Designing a minibinder against a Fusobacterium head decoration protein

The binder covers a surface of the Fusobacterium head decoration protein made of strands, loops and a short stretch of helix, where hydrophobic side chains lie among charged ones. Every structure and outcome here is an in silico prediction, with nothing measured.

Target sequence: MSKVIKPDNLIIDTGIGLVKKGVKLAAGTYKRGTAIGFVTDTYKMIGEETFTVDTLEGILAEDITVTNDEIAIIYLTGQFNLSEIIVKSGTQAKDLIPHGRKLGIFLF

Starting binder, 92 residues: SRKRKIKRRKRKIKRRLKKIKRRFKKQVGKSSSKDVMQVLMKIMWTEALMEDVEELLKKGEESLKRAENILERMEMYLEAMEKILEKMEEES

Structure prediction before any mutation:
């Protein structure tokens, strides 16, 4: 075996494709599967103040700790397991569903 | 101005999309249904987002920042479609 396959339940299927974009997140530590919103000119976790479900932009592709200038990769399209989507406490990931559908982000 | 810059980017995207549609038409009968579906969906999403940008252009500065973000998303879709089309053209 030339590689190790790690179990990963975030992506359900690749049939619609996974379009990616590099963005600068607000400082913090984020896990793969975090829902990311865009408000004014800032990217943050959905559920932060003003980052309501309708501000959804993408799903974080890899764990990252942002202190200054790190670039995070977010999926702009794809089919993702809803149970693996991370939002801030007090927000329900299921409420992302209609907003994601318009972008090609499908949550099941 | 931000509004004029957005309109210029929108025109460039529209021209790229027209070229993509033309290339796509040549490949539809020669390519896998998966690739055809991926490109078709991205064309549809890009066209819907174009309408969103036009609506946001009628509003204030905060809406223009959102419109710029949408333009960037559309450019990423165009790039993805171009990569798929290159694959389809090589296979034909």
């Amino acid at each position: 075996m030339s590689k190790v396959i790690k179990p990963d339940n975030l992506i359900i299927d690749t049939g619609i494709g996974l379009v990616k974009k590099g963005v600068k997140l607000a400082a913090g530590t984020y896990k793969r599967g975090t829902a990311i919103g865009f408000v004014t000119d800032t990217y943050k976790m959905i559920g932060e103040e003003t980052f309501t479900v309708d501000t959804l932009e993408g799903i974080l592709a890899e764990d990252i700790t942002v202190t200054n200038d790190e670039i995070a990769i977010i999926y702009l399209t794809g089919q993702f397991n809803l149970s693996e989507i991370i939002v801030k406490s007090g927000t329900q990931a299921k409420d992302l569903i209609p907003h994601g559908r318009k972008l090609g982000i499908f949550l099941f | 101005s931000r509004k004029r810059k957005i309109k210029r980017r929108k025109r460039k995207i529209k021209r790229r999309l027209k070229k993509i549609k033309r290339r796509f038409k040549k490949q539809v009968g020669k390519s896998s249904s998966k690739d055809v579906m991926q490109v078709l969906m991205k064309i549809m999403w890009t066209e819907a987002l174009m309408e969103d940008v036009e609506e946001l252009l009628k509003k204030g500065e905060e809406s223009l920042k959102r419109a710029e973000n949408i333009l960037e998303r559309m450019e990423m879709y165009l790039e993805a479609m171009e990569k798929i089309l290159e694959k389809m053209e090589e296979e034909s």

The binder meets the target with its second and third helices. On helix 2, Q38, M41, K42 and W45 gather around the target's I16. Helix 3, from K65 to Y77, runs past the target's T40, F38, K21, E57 and L76. All mutations are in the binder, and each variant is compared with the current lead, initially the starting design.

1. What do K34L in helix 2 and K65R in helix 3 do? They are predicted to diminish binding sharply. K34 only grazes the target's T14 and G15, while K65 rests against its T40. Arginine keeps the positive charge in a bulkier group, but the variant cannot be placed reliably on the target, so the cause is unclear.

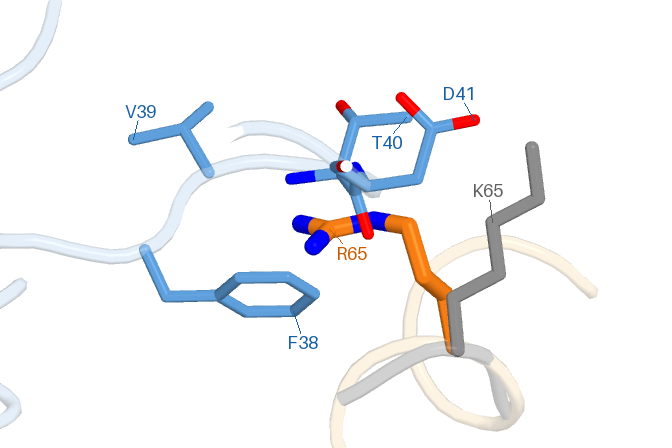
K65R, overlaid on the earlier pose near the target's T40 and D41, with the old side chain gray, the new one orange and target residues blue. In every panel, a dashed line is a polar contact in that particular model; the text goes by what most predictions agree on, which may be fewer bonds.

2. How do N69L and Y77M, both in helix 3, fare? The variant ranks lower. N69 lies against the target's F38 and hydrogen-bonds to Y43, while Y77 contacts the target's V19 and T77 and bonds to the L103 backbone. Neither replacement can make those side-chain hydrogen bonds, but with no dependable pose, their loss is only one possible explanation.

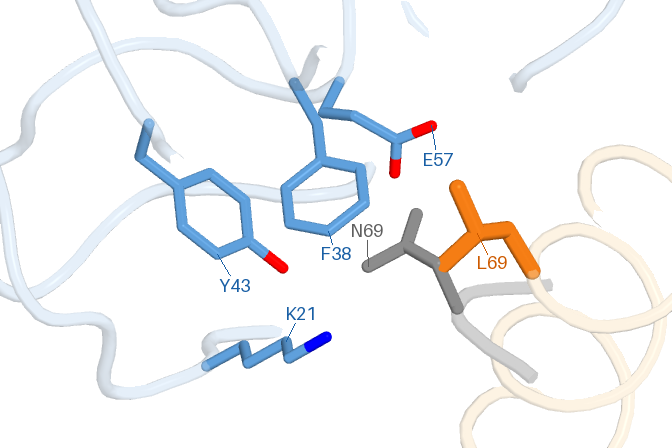
N69L beside the target's F38, Y43 and E57.

3. What about N69V with M76I? This pair is predicted to boost binding and becomes the current lead. V69 gives up the bond to the target's Y43 but packs against F38 and E57. I76 keeps methionine's contact with the target's L76 and adds K21. The binder's R66 also gains a salt bridge to the target's E57, and Y77 reaches the target's L76. Compact, branched side chains may seat this helix more snugly.

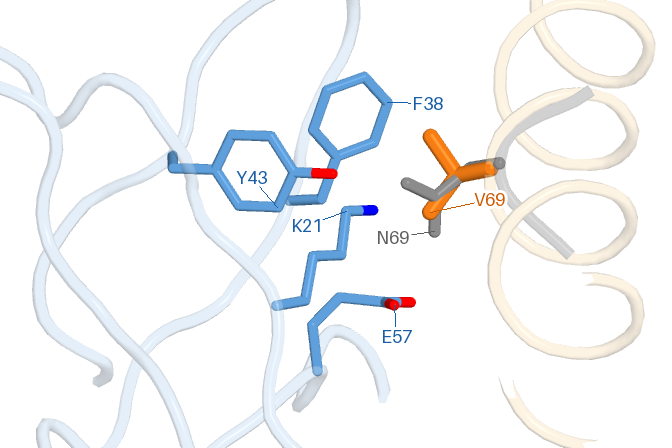
N69V with the target's F38, Y43 and E57.

4. What happens with E62S and K65M in helix 3? Predicted affinity decreases. In the current lead, E62 hydrogen-bonds to the side chain and backbone of the target's T40, and K65 touches T40 and forms a salt bridge with D41. The shorter S62 makes no lasting contact, and uncharged M65 merely leans on D41. This target loop appears to favor polar partners with enough reach.

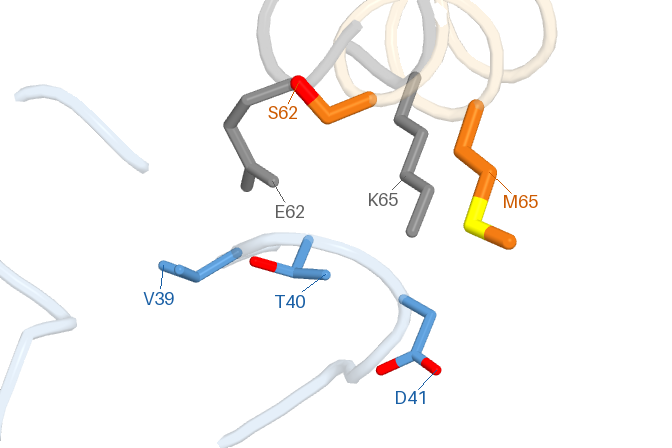
K65M and E62S next to the target's T40 and D41.

5. How does E62Q combine with R73D? The variant is expected to be a much weaker binder. Mid-helix R73 forms a salt bridge with the target's E57, bonds to the backbones of E57 and L76, and packs against L76 and L103. Aspartate would fall short and put a negative charge near E57. That is a plausible cause, but the pose is uncertain, and E62Q also alters the partner of the target's T40.

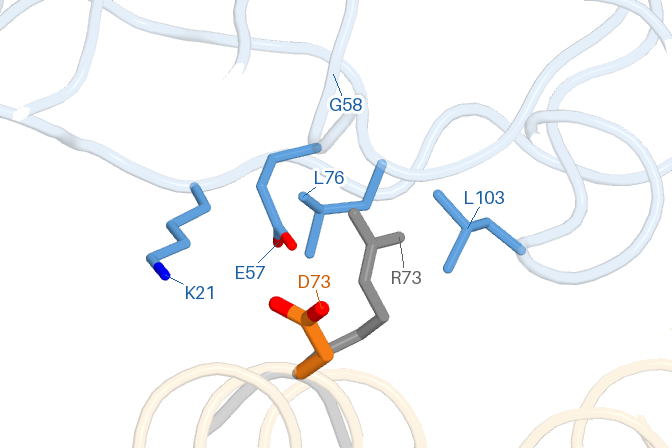
R73D, overlaid on the earlier pose among the target's E57, L76 and L103.

6. What follows from G29P in a loop and W45G in helix 2? The pair underperforms in silico. Position 29 has no stable target contact with either residue. W45 covers the target's T77, G104 and F106, and glycine leaves that patch bare. Other contacts go too: K42 with the target's I16 backbone, K65 with T40, and Y77 with V19. Lost packing and glycine's poor helix propensity may both contribute.

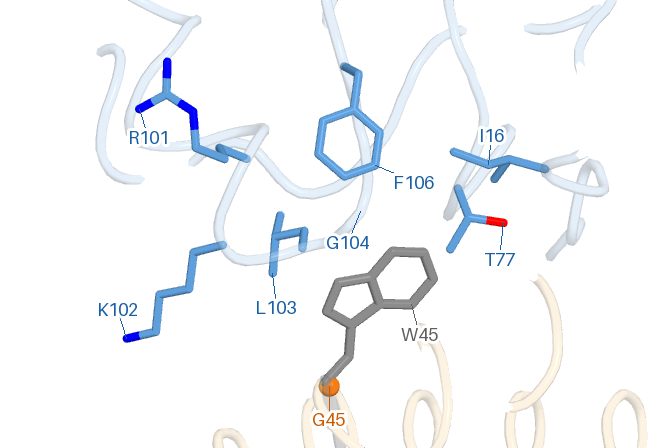
W45G facing the target's T77, G104 and F106.

7. What is the effect of R66V and E72F in helix 3? Predicted affinity decreases steeply. R66 pairs with the target's acidic E57, and E72 with its basic K21. Hydrophobic replacements can form neither salt bridge, which probably matters, although no trustworthy pose emerges to show it.

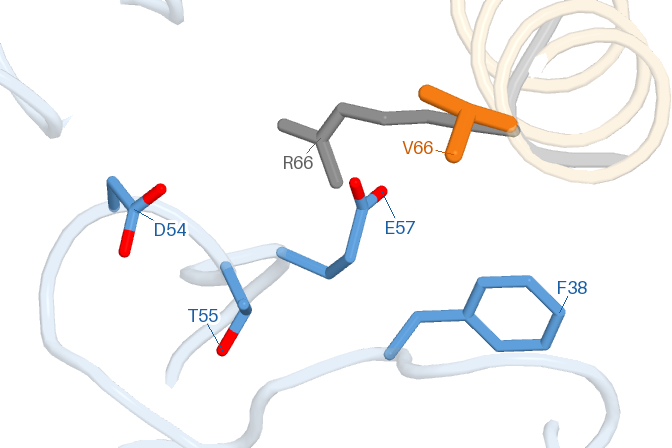
R66V, overlaid on the earlier pose near the target's F38 and E57.

8. How do two aspartates, E72D and Y77D, perform? They rank far lower, and the binder's placement is unresolved. D72 keeps its charge but has less reach toward the target's K21. D77 puts a charge where tyrosine lay against the target's V19, L76 and T77, a largely nonpolar spot that probably suits it poorly.

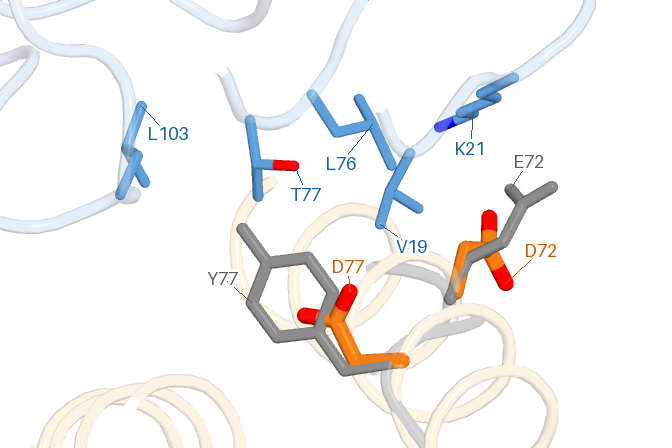
Y77D and E72D, overlaid on the earlier pose by the target's V19, K21, L76 and T77.

9. What do K42H, W45V and Y77M do together? The variant outperforms the current lead in silico and replaces it. H42 trades lysine's bond to the target's I16 backbone for packing on V19. V45 sits on the target's L103 and G104, and M77 retains only the contact with its T77. The binder's R73 gains a bond to the target's L103 backbone, which tyrosine had bonded, and I76 reaches V19, though E62 and K65 pack less against T40. Smaller side chains may let the helices settle differently. Y77M, also in variant 2, is evidently acceptable in this company.

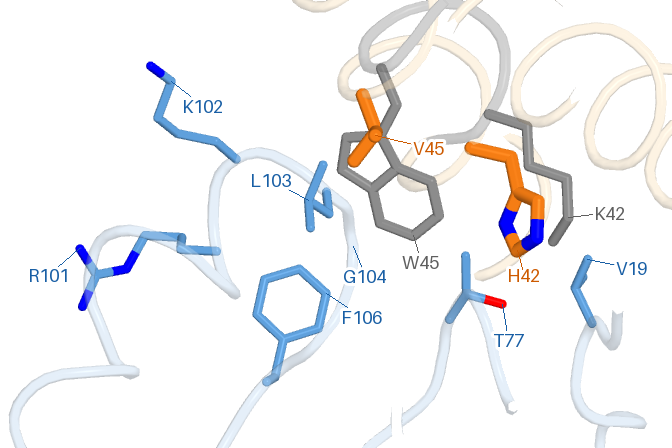
W45V and K42H with the target's V19, T77, L103 and G104.

10. Do S33P in helix 2 and L71V in helix 3 make a difference? Predicted affinity increases, and both are carried forward. Neither position holds a contact with the target before or after, so the interface offers no explanation. An effect on the binder's own shape is possible.

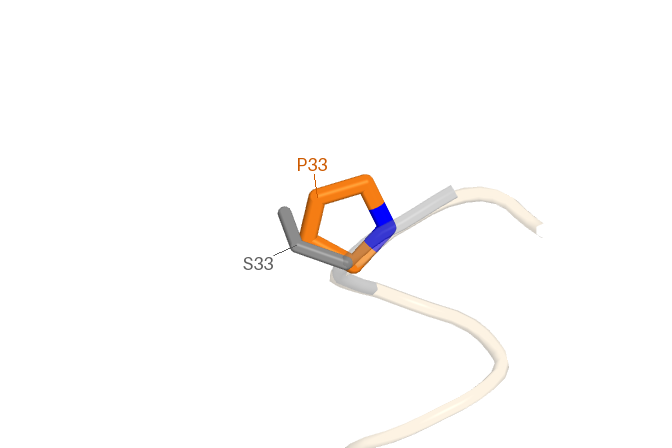
S33P, with no target residue close enough to draw.

11. What comes of E62K, K65P and V69P in helix 3? They are predicted to diminish binding greatly. Positions 62 and 65 let go of the target's T40 and D41, although P69 still touches F38. The binder's I84 picks up the target's I16, but H42 loses V19 and I76 loses K21. Prolines lack the backbone NH that a helix relies on, so distortion probably compounds the loss of polar contacts.

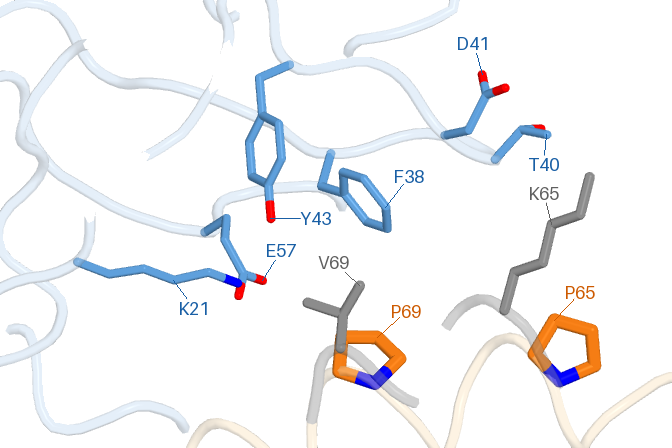
V69P and K65P near the target's F38, T40 and D41.

12. How do M37F in helix 2 and I70L in helix 3 compare? The variant ranks about the same, and the current lead stays. Position 37 remains out of steady contact, and L70 only brushes the target's E57 and L103, consistent with so little change.

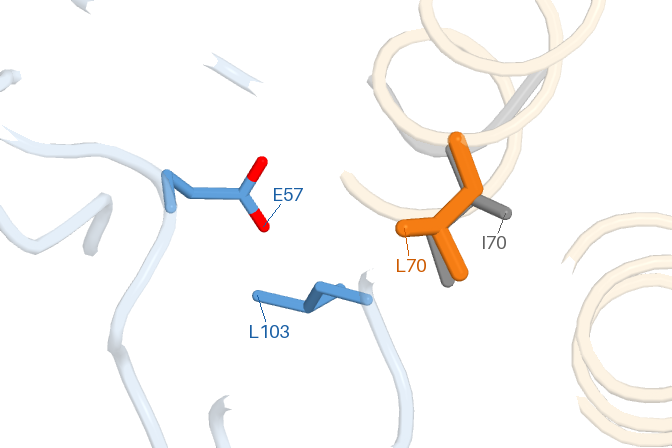
I70L near the target's E57 and L103.

13. What if I70L is paired with Q38W in helix 2? The variant is expected to be a stronger binder and becomes the current lead. Q38 only skims the target's I16 and G17, whereas the broad tryptophan ring packs on I16 and V19. The binder's H42 and I76 leave V19, H42 now packs against and hydrogen-bonds to the target's T77, and I84 meets I16. L70 makes the same faint contacts as in variant 12, so W38 is the likelier source of the gain.

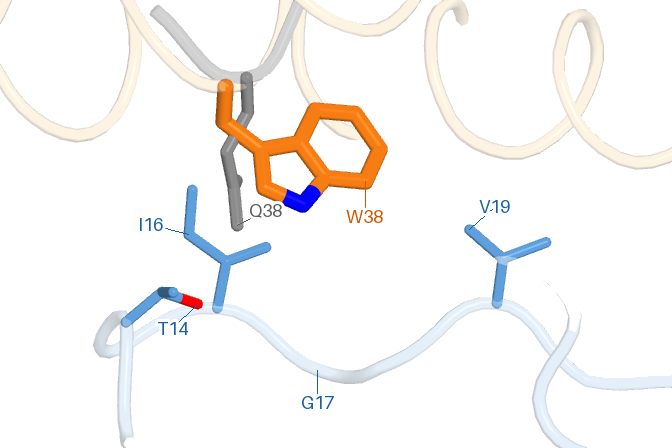
Q38W beside the target's I16, G17 and V19.

14. What is the result of M41Y in helix 2 with R66I? The pair underperforms badly in silico. M41 touches the target's F106. Tyrosine keeps that contact, adds T77 and G104, and bonds to the G78 and G104 backbones. However, I66 drops the salt bridge to the target's E57. The binder's E62 also loses a bond to T40 and I84 leaves I16, though K34 gains it. New contacts at one position need not offset losses elsewhere.

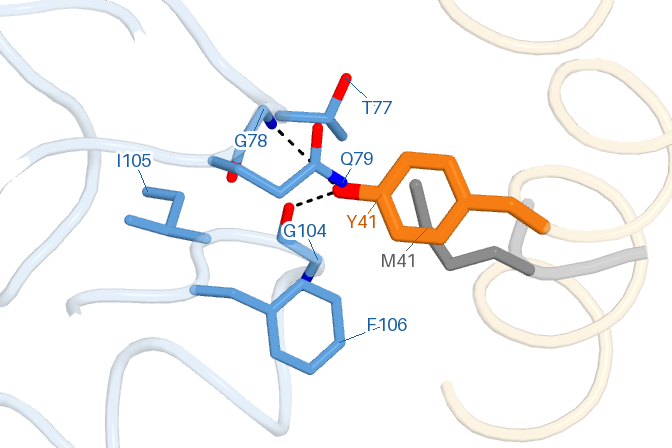
M41Y among the target's T77, G78, G104 and F106.

15. And R66I with I76Y? This variant ranks much lower. Y76 adds the target's V19 to isoleucine's contacts with K21 and L76, but the binder's W38 loses V19. The bridge from position 66 to the target's E57 disappears, as do an E62 bond to T40 and K65's packing on D41. Every variant replacing R66 falls far behind, which suggests that its charge matters, though it is never changed alone.

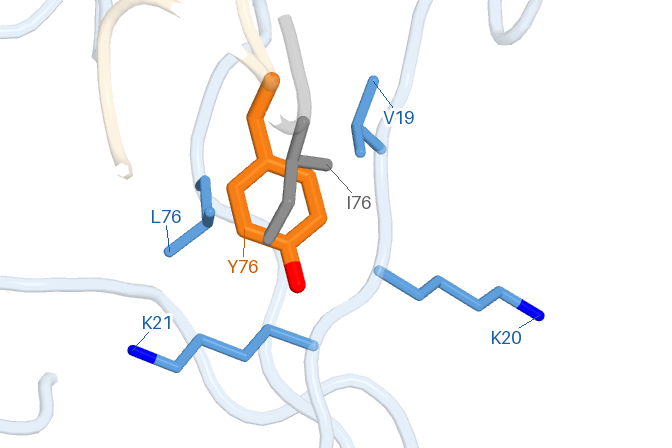
I76Y with the target's V19, K21 and L76.

16. How do W38F and I76V fare? Predicted affinity decreases markedly, and the binder shifts on the target. The binder's F38 touches the target's T14 instead of I16 and V19, while V76 keeps the target's L76 but swaps K21 for V19. Helix 2 gains contacts with the target's F106 and F108, while E62 loses a bond to T40 and K65 its salt bridge to D41. The smaller side chains may fail to hold the earlier arrangement.

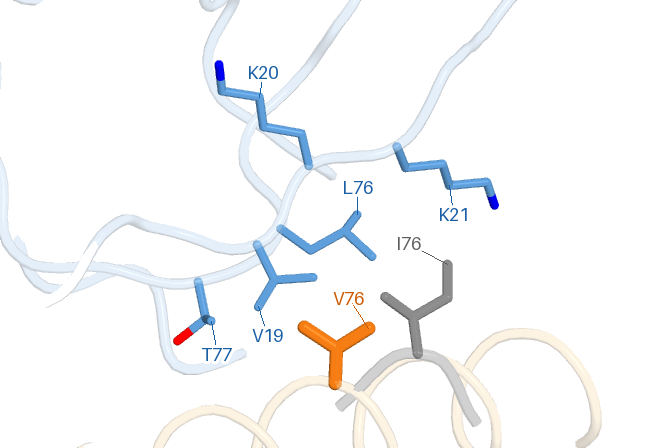
I76V beside the target's V19, K21 and L76.

The best design is variant 13, which carries S33P, Q38W, K42H, W45V, N69V, I70L, L71V, M76I and Y77M. It ranks far higher than the start, and its interface is predicted with confidence.

Final sequence: SRKRKIKRRKRKIKRRLKKIKRRFKKQVGKSSPKDVMWVLMHIMVTEALMEDVEELLKKGEESLKRAEVLVERMEIMLEAMEKILEKMEEES

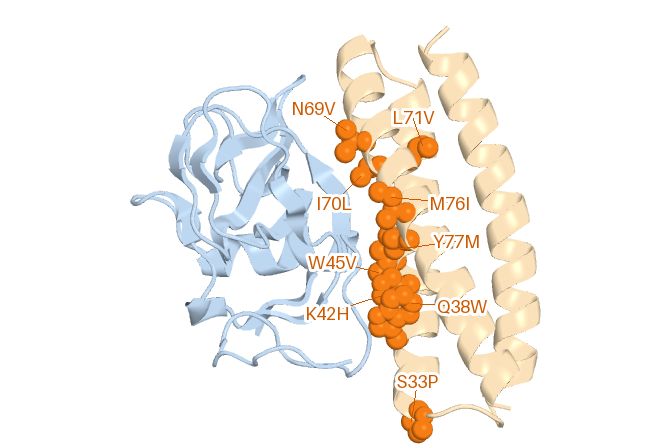
The final complex, with the target pale blue, the binder pale orange and side chains that differ from the start shown as orange spheres.

What does this target want from a binder? The predictions favor well-fitted hydrophobic packing alongside matched charges, though mutations made together leave individual roles inferred. On helix 2, they favor a large aromatic, W38, over the target's I16 and V19, with M41 on F106, H42 bonding to T77, and a modest hydrophobic side chain, V45, on L103 and G104. On helix 3, they favor branched V69 against the target's F38, I76 against its K21 and L76, and M77 against its T77.

Long charged side chains carry the rest: the binder's E62 and K65 at the target's T40 and D41, R66 and R73 at E57, and E72 at K21, with R73 also bonding to the target's backbone. The predictions argue against shortening, neutralizing or reversing these, and against aspartate at 77, glycine at 45, prolines within helix 3, or shrinking 38 and 76 together.